# Reading a nanobody interface with a NifU domain protein

The target is a bacterial NIF system FeS cluster assembly NifU N-terminal domain-containing protein: MATKLDEREVTGAEAEPFYGRMNDPTASASVRGPCGDEMEFYLVIANGVIEDVRYYTEGCGQTRSCGAAVARRAKGRTVLDALSINPREIIEAQECLPREGRHCAILAVTTLYRAIADYLLAP

The starting binder is a 118-residue nanobody: ELQLVESGGGLVQAGGSLTVSCAASGFTSDFYIMHWSRQAPGKERELVATIIGRGGTFYADTVKGRFTISRDNAKNTLYLQMNSLKPEDTAMYYCARIDLDTLLQFYWGQGTQVTVSG

Co-folded model of the target and the binder:
């Protein structure tokens, strides 16, 4: 596991440390892509650093995989550094992502960017 | 067709200046993010500067005070003016654009090489 959870046990084959919704985030966004899938991102931001990330989707396994890959890369980065995350590196990390699934990487990255943009533009 | 085309890279001495350009054609949204990022061999891609279409410019700490991002709306061209260049600024520089208000399209160019000697 890349992320250390508290002492609660995780049963089954679950390895989704970033999956789920978050109450009272610093910033969030919900975006529906052209494929019909929806992606949600939730961020805790302190001193310009993304300290916690959650993503949620009812989309397919490809969409979940892309959400996880983006979330993993975003955690611990400054909000500005996170804008260097791009769909190409997400697609390359998935190696077997079908051409149709490339929209899932774009959706995940764009949803993160939307949340960051709303944070940066807040009064 | 929607395109981003970077240009203006080259070889420059440390302490010098260089402007790179990103020509954007076919885009109509006013709610977007555009940014310059850079990647040196063997390193992770690093965001350099960003501009948000409804206002605001933002810079990485490593370039703040030295680099300026700007846009010419009449020419649909994004610029990065780089002053006081250091060898550490050597990288492939990429322009990118995400439209946030419609189809959520992500576009980027093939990059332009900036090499700072000395």
């Amino acid at each position: 596991m890349a992320t250390k959870l508290d002492e609660r046990e995780v049963t089954g084959a679950e390895a989704e440390p970033f999956y789920g919704r978050m109450n009272d985030p610093t910033a969030s966004a919900s975006v529906r892509g052209p494929c019909g899938d929806e992606m949600e991102f939730y961020l805790v931001i302190a001193n310009g650093v993304i300290e916690d990330v959650r993503y949620y989707t009812e989309g397919c396994g490809q969409t979940r995989s892309c959400g996880a890959a983006v979330a993993r890369r975003a955690k611990g980065r400054t909000v500005l550094d996170a804008l260097s995350i791009n769909p190409r590196e997400i697609i390359e990390a998935q190696e077997c992502l079908p051409r149709e699934g490339r929209h899932c990487a774009i959706l995940a990255v764009t949803t993160l960017y939307r949340a960051i943009a709303d944070y940066l533009l807040a009064p | 067709e929607l395109q981003l085309v970077e240009s203006g890279g080259g070889l420059v001495q440390a302490g010098g200046s260089l402007t790179v350009s990103c020509a954007a054609s076919g885009f109509t949204s006013d709610f977007y993010i555009m940014h310059w990022s850079r990647q040196a061999p063997g390193k992770e891609r690093e965001l350099v500067a960003t501009i948000i279409g409804r206002g605001g410019t933002f810079y990485a700490d490593t370039v703040k005070g030295r680099f300026t991002i700007s846009r010419d709306n009449a020419k649909n061209t994004l610029y990065l003016q780089m002053n006081s260049l250091k060898p550490e600024d050597t990288a492939m520089y990429y322009c990118a654009r995400i439209d946030l208000d419609t189809l959520l399209q992500f576009y980027w160019g093939q990059g332009t090489q900036v090499t700072v000697s000395g």

The site is mostly helical. It combines the target's hydrophobic Leu80, Leu83, Ala117, Leu120 and Leu121 with Thr110, Tyr113 and Arg114, and the nanobody meets it with all three CDR loops and part of its framework. Residues are numbered sequentially along each chain, not by an antibody scheme.

All structures and binding effects here are computed, and experiments would be needed to confirm them. Each design makes one substitution in the best binder so far, called the reference.

## Ile33 to Thr

What happens when Ile33, in the binder's CDR1, becomes threonine? Predicted affinity falls sharply. Isoleucine rests against the target's Tyr113 and Ala117, whereas the threonine design cannot be placed reliably. A smaller, more polar side chain probably covers this nonpolar surface poorly. The starting binder remains the reference.

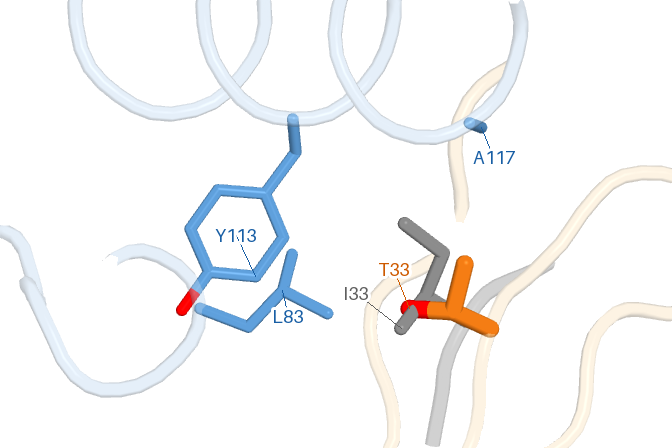
Ile33 to Thr, with the old side chain gray, the new one orange, and target residues Leu83, Tyr113 and Ala117 blue. Here and below, any dashes link polar atoms that lie close in one sampled model; the text goes by what most predictions agree on, which may be fewer bonds.

## Ile52 to Tyr

How does an aromatic ring fare in CDR2, with Ile52 to Tyr? This design ranks far worse. The binder's isoleucine touches target Ala117, Leu120 and Leu121, and with tyrosine no dependable binding arrangement emerges. The ring may be too bulky to fit against this helix. Ile52 stays.

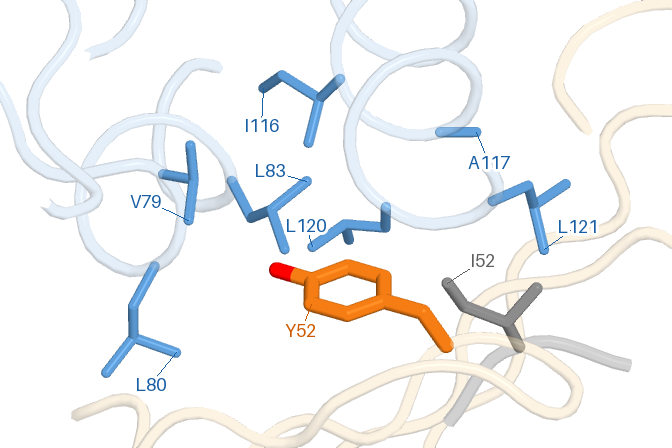
Ile52 to Tyr, among target residues including Leu83, Ala117, Leu120 and Leu121.

## Thr50 to Arg

What does a positive charge do in the same loop, with Thr50 to Arg? It is predicted to be very harmful, and the substitution is dropped. Threonine lies against the target's Leu83, but the arginine complex is too uncertain to read. A long, charged side chain is plausibly hard to bury beside a leucine.

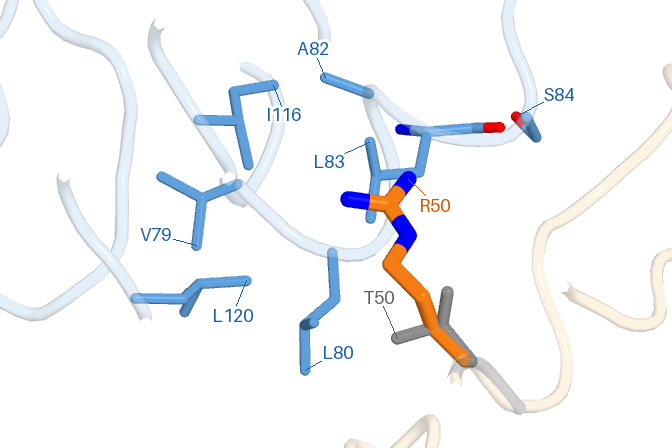
Thr50 to Arg, laid onto the reference pose, near target Leu80, Leu83 and Ser84.

## Ile98 to Leu

Does moving a branch matter, as in Ile98 to Leu in CDR3? It does: the design is a poorer predicted binder. Isoleucine contacts target Tyr113, and leucine reaches both that ring and target Thr110. The contacts do not explain the decline, a reminder that touching more residues need not mean fitting better. The reference is unchanged.

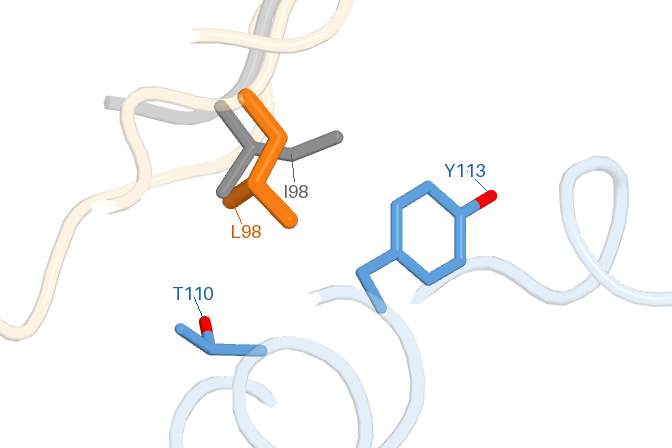
Ile98 to Leu, beside target Thr110 and Tyr113.

## Ile52 to Asn

What about a polar side chain of roughly similar size, Ile52 to Asn? The design ranks far worse and is set aside. Where isoleucine meets the target's Ala117, Leu120 and Leu121, asparagine yields no trustworthy pose. Those target side chains offer an amide no hydrogen bonds, so burying it is likely costly.

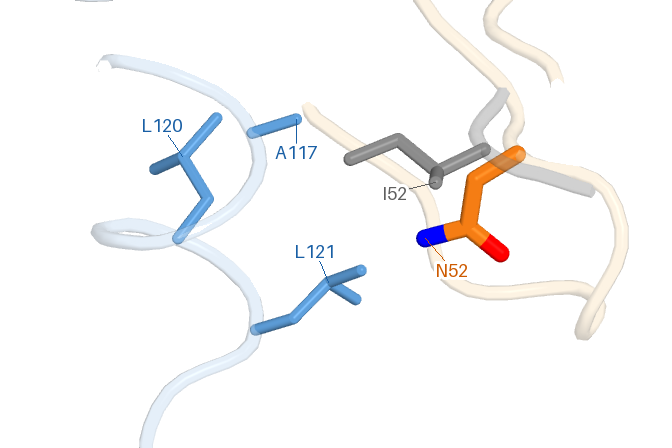
Ile52 to Asn, overlaid on the reference pose, with target Ala117, Leu120 and Leu121.

## Ile52 to Val

And if the same position loses one carbon, with Ile52 to Val? Predicted affinity rises. Valine keeps the contacts with target Ala117, Leu120 and Leu121. In CDR3, binder Leu103 now meets target Ile106, while binder Leu104 gains contact with target Val109 and a backbone hydrogen bond to target Thr110. A smaller but still hydrophobic residue may let the whole nanobody settle more comfortably. This design becomes the reference.

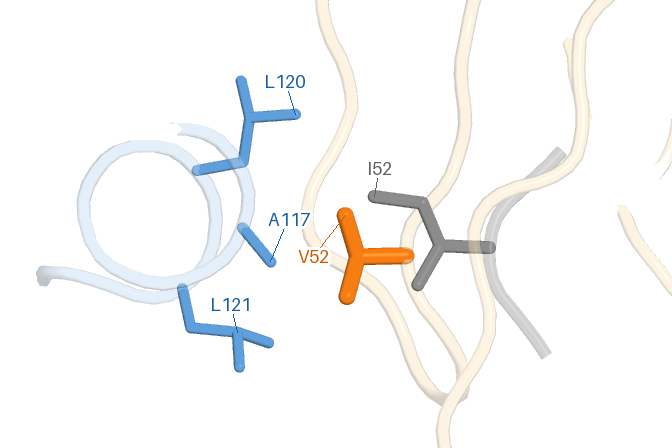
Ile52 to Val, facing target Ala117, Leu120 and Leu121.

## Ile33 to Leu

With Val52 in the binder, what comes of Ile33 to Leu? The result is a better predicted binder. In the reference, isoleucine touches target Leu83 and Tyr113, and leucine retains only the first. The contacts alone do not account for the gain, though leucine's different branching may fit with less strain. Leu33 is carried forward with Val52.

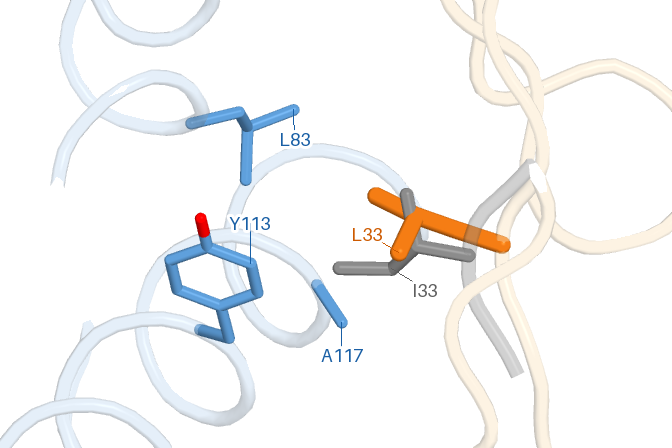
Ile33 to Leu, with target Leu83, Tyr113 and Ala117.

## Phe58 to Tyr

What does one added hydroxyl do, with Phe58 to Tyr in CDR2? Predicted affinity falls steeply. Phenylalanine lies against the target's Gly48, Thr78, Val79, Leu80 and Leu120, and tyrosine loses the first two. Elsewhere, binder Leu33 gains target Tyr113, but binder Leu103 leaves target Ile106. The hydroxyl may push the ring out of its preferred position. Phe58 is kept.

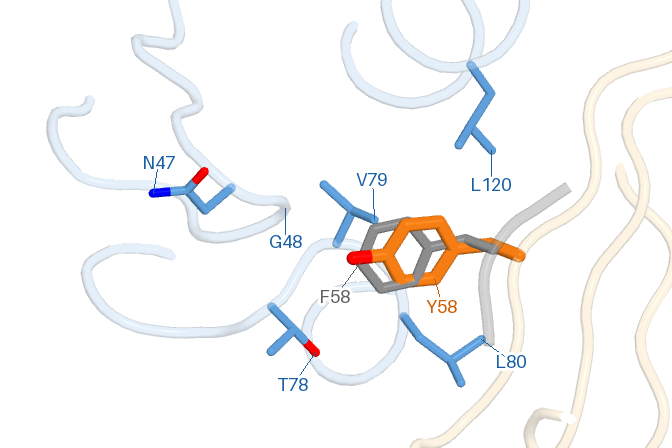
Phe58 to Tyr, near target residues including Gly48, Thr78, Val79, Leu80 and Leu120.

## Val52 to Ser

How does the binder respond to Val52 to Ser, a further step down in size? It ranks far worse, so valine remains. Valine here touches target Leu120 and Leu121, while serine reaches only Leu120. Binder Leu33 and Arg54 pick up target Ala117 and Leu121, respectively, but binder Phe31 loses Ala117 and binder Phe106 loses target Pro87. Taken with tyrosine and asparagine, this suggests that the position needs a compact hydrophobic group.

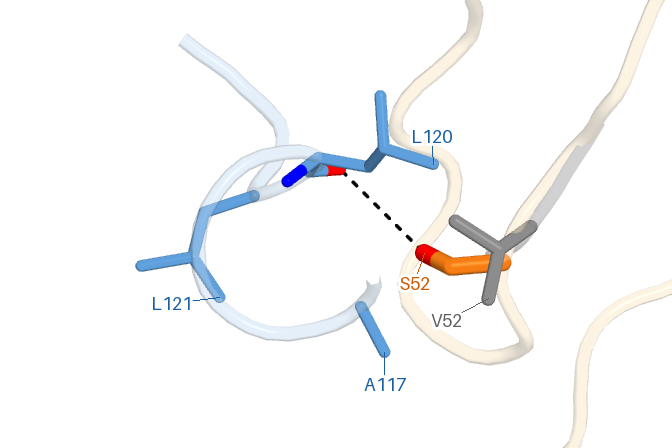
Val52 to Ser, opposite target Ala117, Leu120 and Leu121.

## Ile98 to Leu alongside Leu33 and Val52

Does Ile98 to Leu behave differently in the current reference? It is again predicted to be harmful, this time severely. Isoleucine still sits against target Tyr113, but the leucine design now lacks a reliable pose. Two backgrounds agree, which suggests that branching close to the backbone suits this spot. Ile98 is retained.

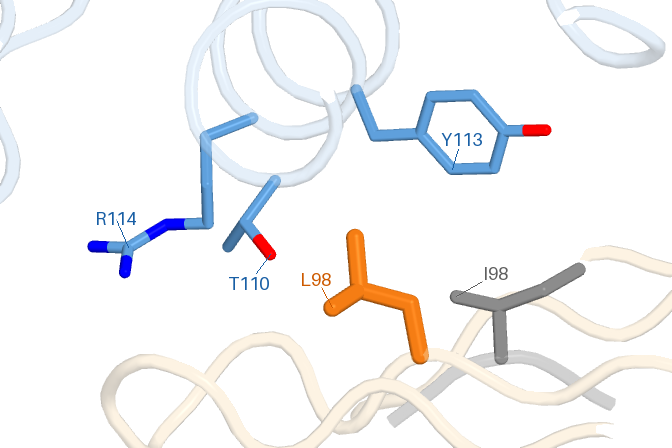
Ile98 to Leu, with target Thr110, Tyr113 and Arg114.

## Leu103 to Ile

What of the opposite swap further along CDR3, Leu103 to Ile? The design ranks worse and is not kept. Leucine spans the target's Pro34, Ile106, Leu107 and Thr110, whereas isoleucine makes no lasting contact. Binder Leu104 also loses its backbone hydrogen bond to target Thr110, although binder Leu33 gains target Tyr113. Leucine's shape seems to help hold this stretch of loop on the target.

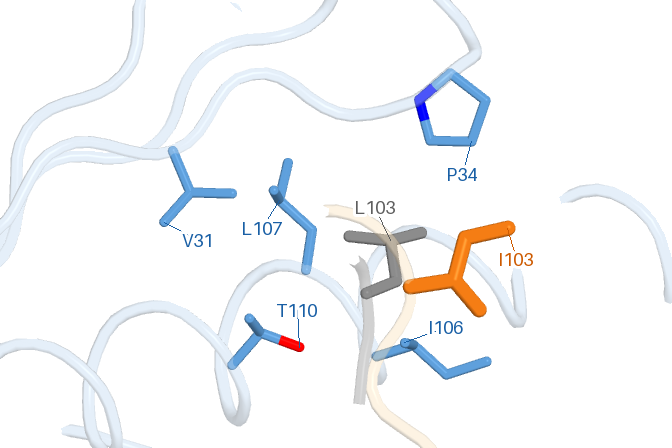
Leu103 to Ile, near target Val31, Pro34, Ile106, Leu107 and Thr110.

## Phe58 to Leu

How does an aliphatic side chain compare with a ring, in Phe58 to Leu? It makes a poorer predicted binder. Leucine keeps target Val79, Leu80 and Leu120 but, like tyrosine, gives up target Gly48 and Thr78, while binder Leu33 gains target Tyr113. Phenylalanine appears to fill this patch better than either replacement, and it stays.

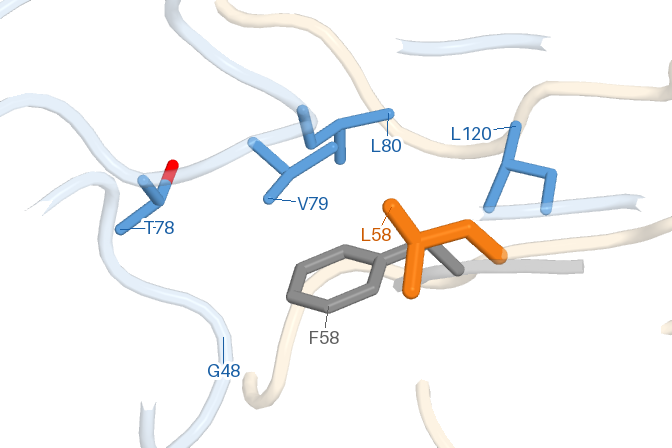
Phe58 to Leu, with target Gly48, Thr78, Val79, Leu80 and Leu120.

## Gly56 to Ser

What follows when a CDR2 glycine acquires a side chain, with Gly56 to Ser? The substitution is predicted to be helpful. Glycine only grazes target Leu120, and serine has no consistent partner, but the nanobody shifts on the target. Binder His35 gains a hydrogen bond to the backbone of target Leu83, and binder Leu33 meets target Tyr113. Binder Phe31 trades target Arg114 and Ala117 for Leu121, and binder Thr50 leaves target Leu80.

The benefit is probably indirect, perhaps because serine restricts the loop's flexibility. Ser56 joins the reference.

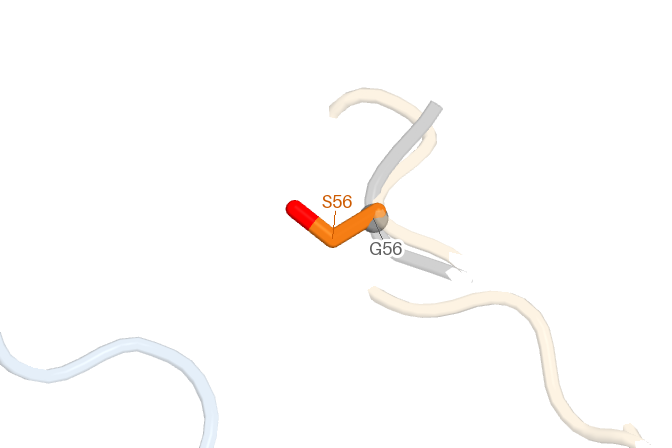
Gly56 to Ser, with the old binder laid onto the new pose and no target residue near enough to draw.

## Leu33 to Tyr

What does a larger side chain in CDR1 bring, with Leu33 to Tyr? Predicted affinity falls a long way. Leucine touches only target Tyr113. Tyrosine contacts target Leu83, Tyr113 and Ala117 and hydrogen-bonds to the backbone of the latter two.

The pose also moves, bringing binder Thr50, Val52 and Leu100 against target Leu80, Leu120 and Tyr113, respectively. However, binder His35 loses its hydrogen bonds to target Tyr113 and the Leu83 backbone, and binder Phe31 loses target Leu121. The ring may make room for itself at the expense of a better arrangement. Leu33 stays.

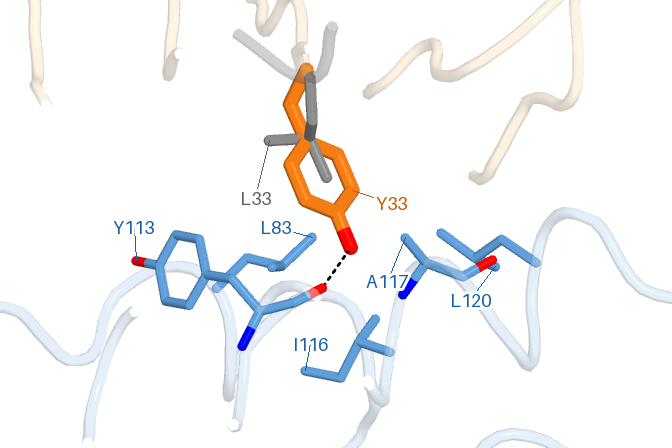
Leu33 to Tyr, among target Leu83, Tyr113, Ile116, Ala117 and Leu120.

## Leu33 to Val

And what does a smaller side chain bring, with Leu33 to Val? This design ranks far worse, leaving the reference as it is. Leucine leans on target Tyr113, while valine gives no convincing complex. Valine is nonpolar yet shaped like threonine, so insufficient reach could explain the results for both.

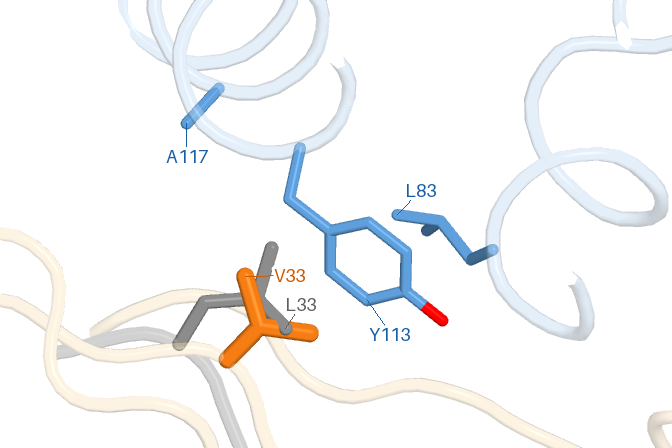
Leu33 to Val, beside target Leu83, Tyr113 and Ala117.

## What this target wants from a binder

The best design overall combines Ile33 to Leu, Ile52 to Val and Gly56 to Ser, and it ranks far better than the start: ELQLVESGGGLVQAGGSLTVSCAASGFTSDFYLMHWSRQAPGKERELVATIVGRGSTFYADTVKGRFTISRDNAKNTLYLQMNSLKPEDTAMYYCARIDLDTLLQFYWGQGTQVTVSG

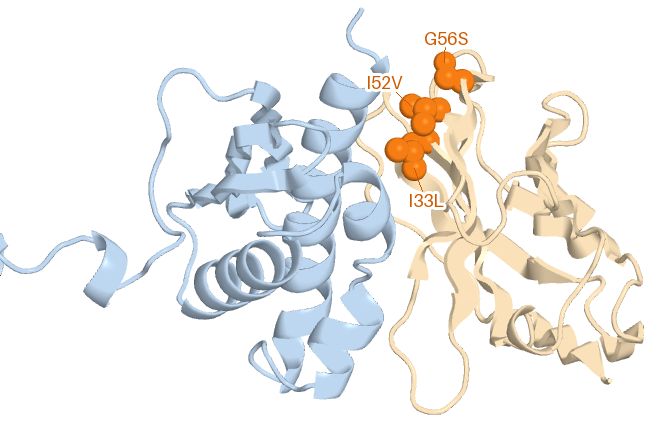
The whole final complex, with the target pale blue, the binder pale orange, and side chains that differ from the start as orange spheres.

The predictions favor hydrophobic cover for the target's helices. Binder Leu33, His35, Ile98 and Phe106 gather around target Tyr113, while binder Phe31, Leu47, Thr50, Val52 and Phe58 share the patch formed by target Leu80, Leu83, Leu120 and Leu121.

Polar contacts complete the modelled interface. Binder His35 hydrogen-bonds to target Tyr113 and the Leu83 backbone, and the CDR3 backbone bonds to target Thr110 and Arg114. In the framework, Arg45 forms a salt bridge with target Glu89, and binder Tyr94 and Trp108 meet target Arg88. No substitution tests these directly.

Within the binder, the predictions favor leucine at 33, compact hydrophobic valine at 52, phenylalanine at 58, isoleucine at 98 and leucine at 103, with serine at 56 despite its lack of steady contact. They disfavor shorter side chains or tyrosine at 33, polar or bulky ones at 52, arginine at 50, and tyrosine or leucine at 58. Throughout, side-chain shape appears a better guide to predicted affinity than the number of residues touched.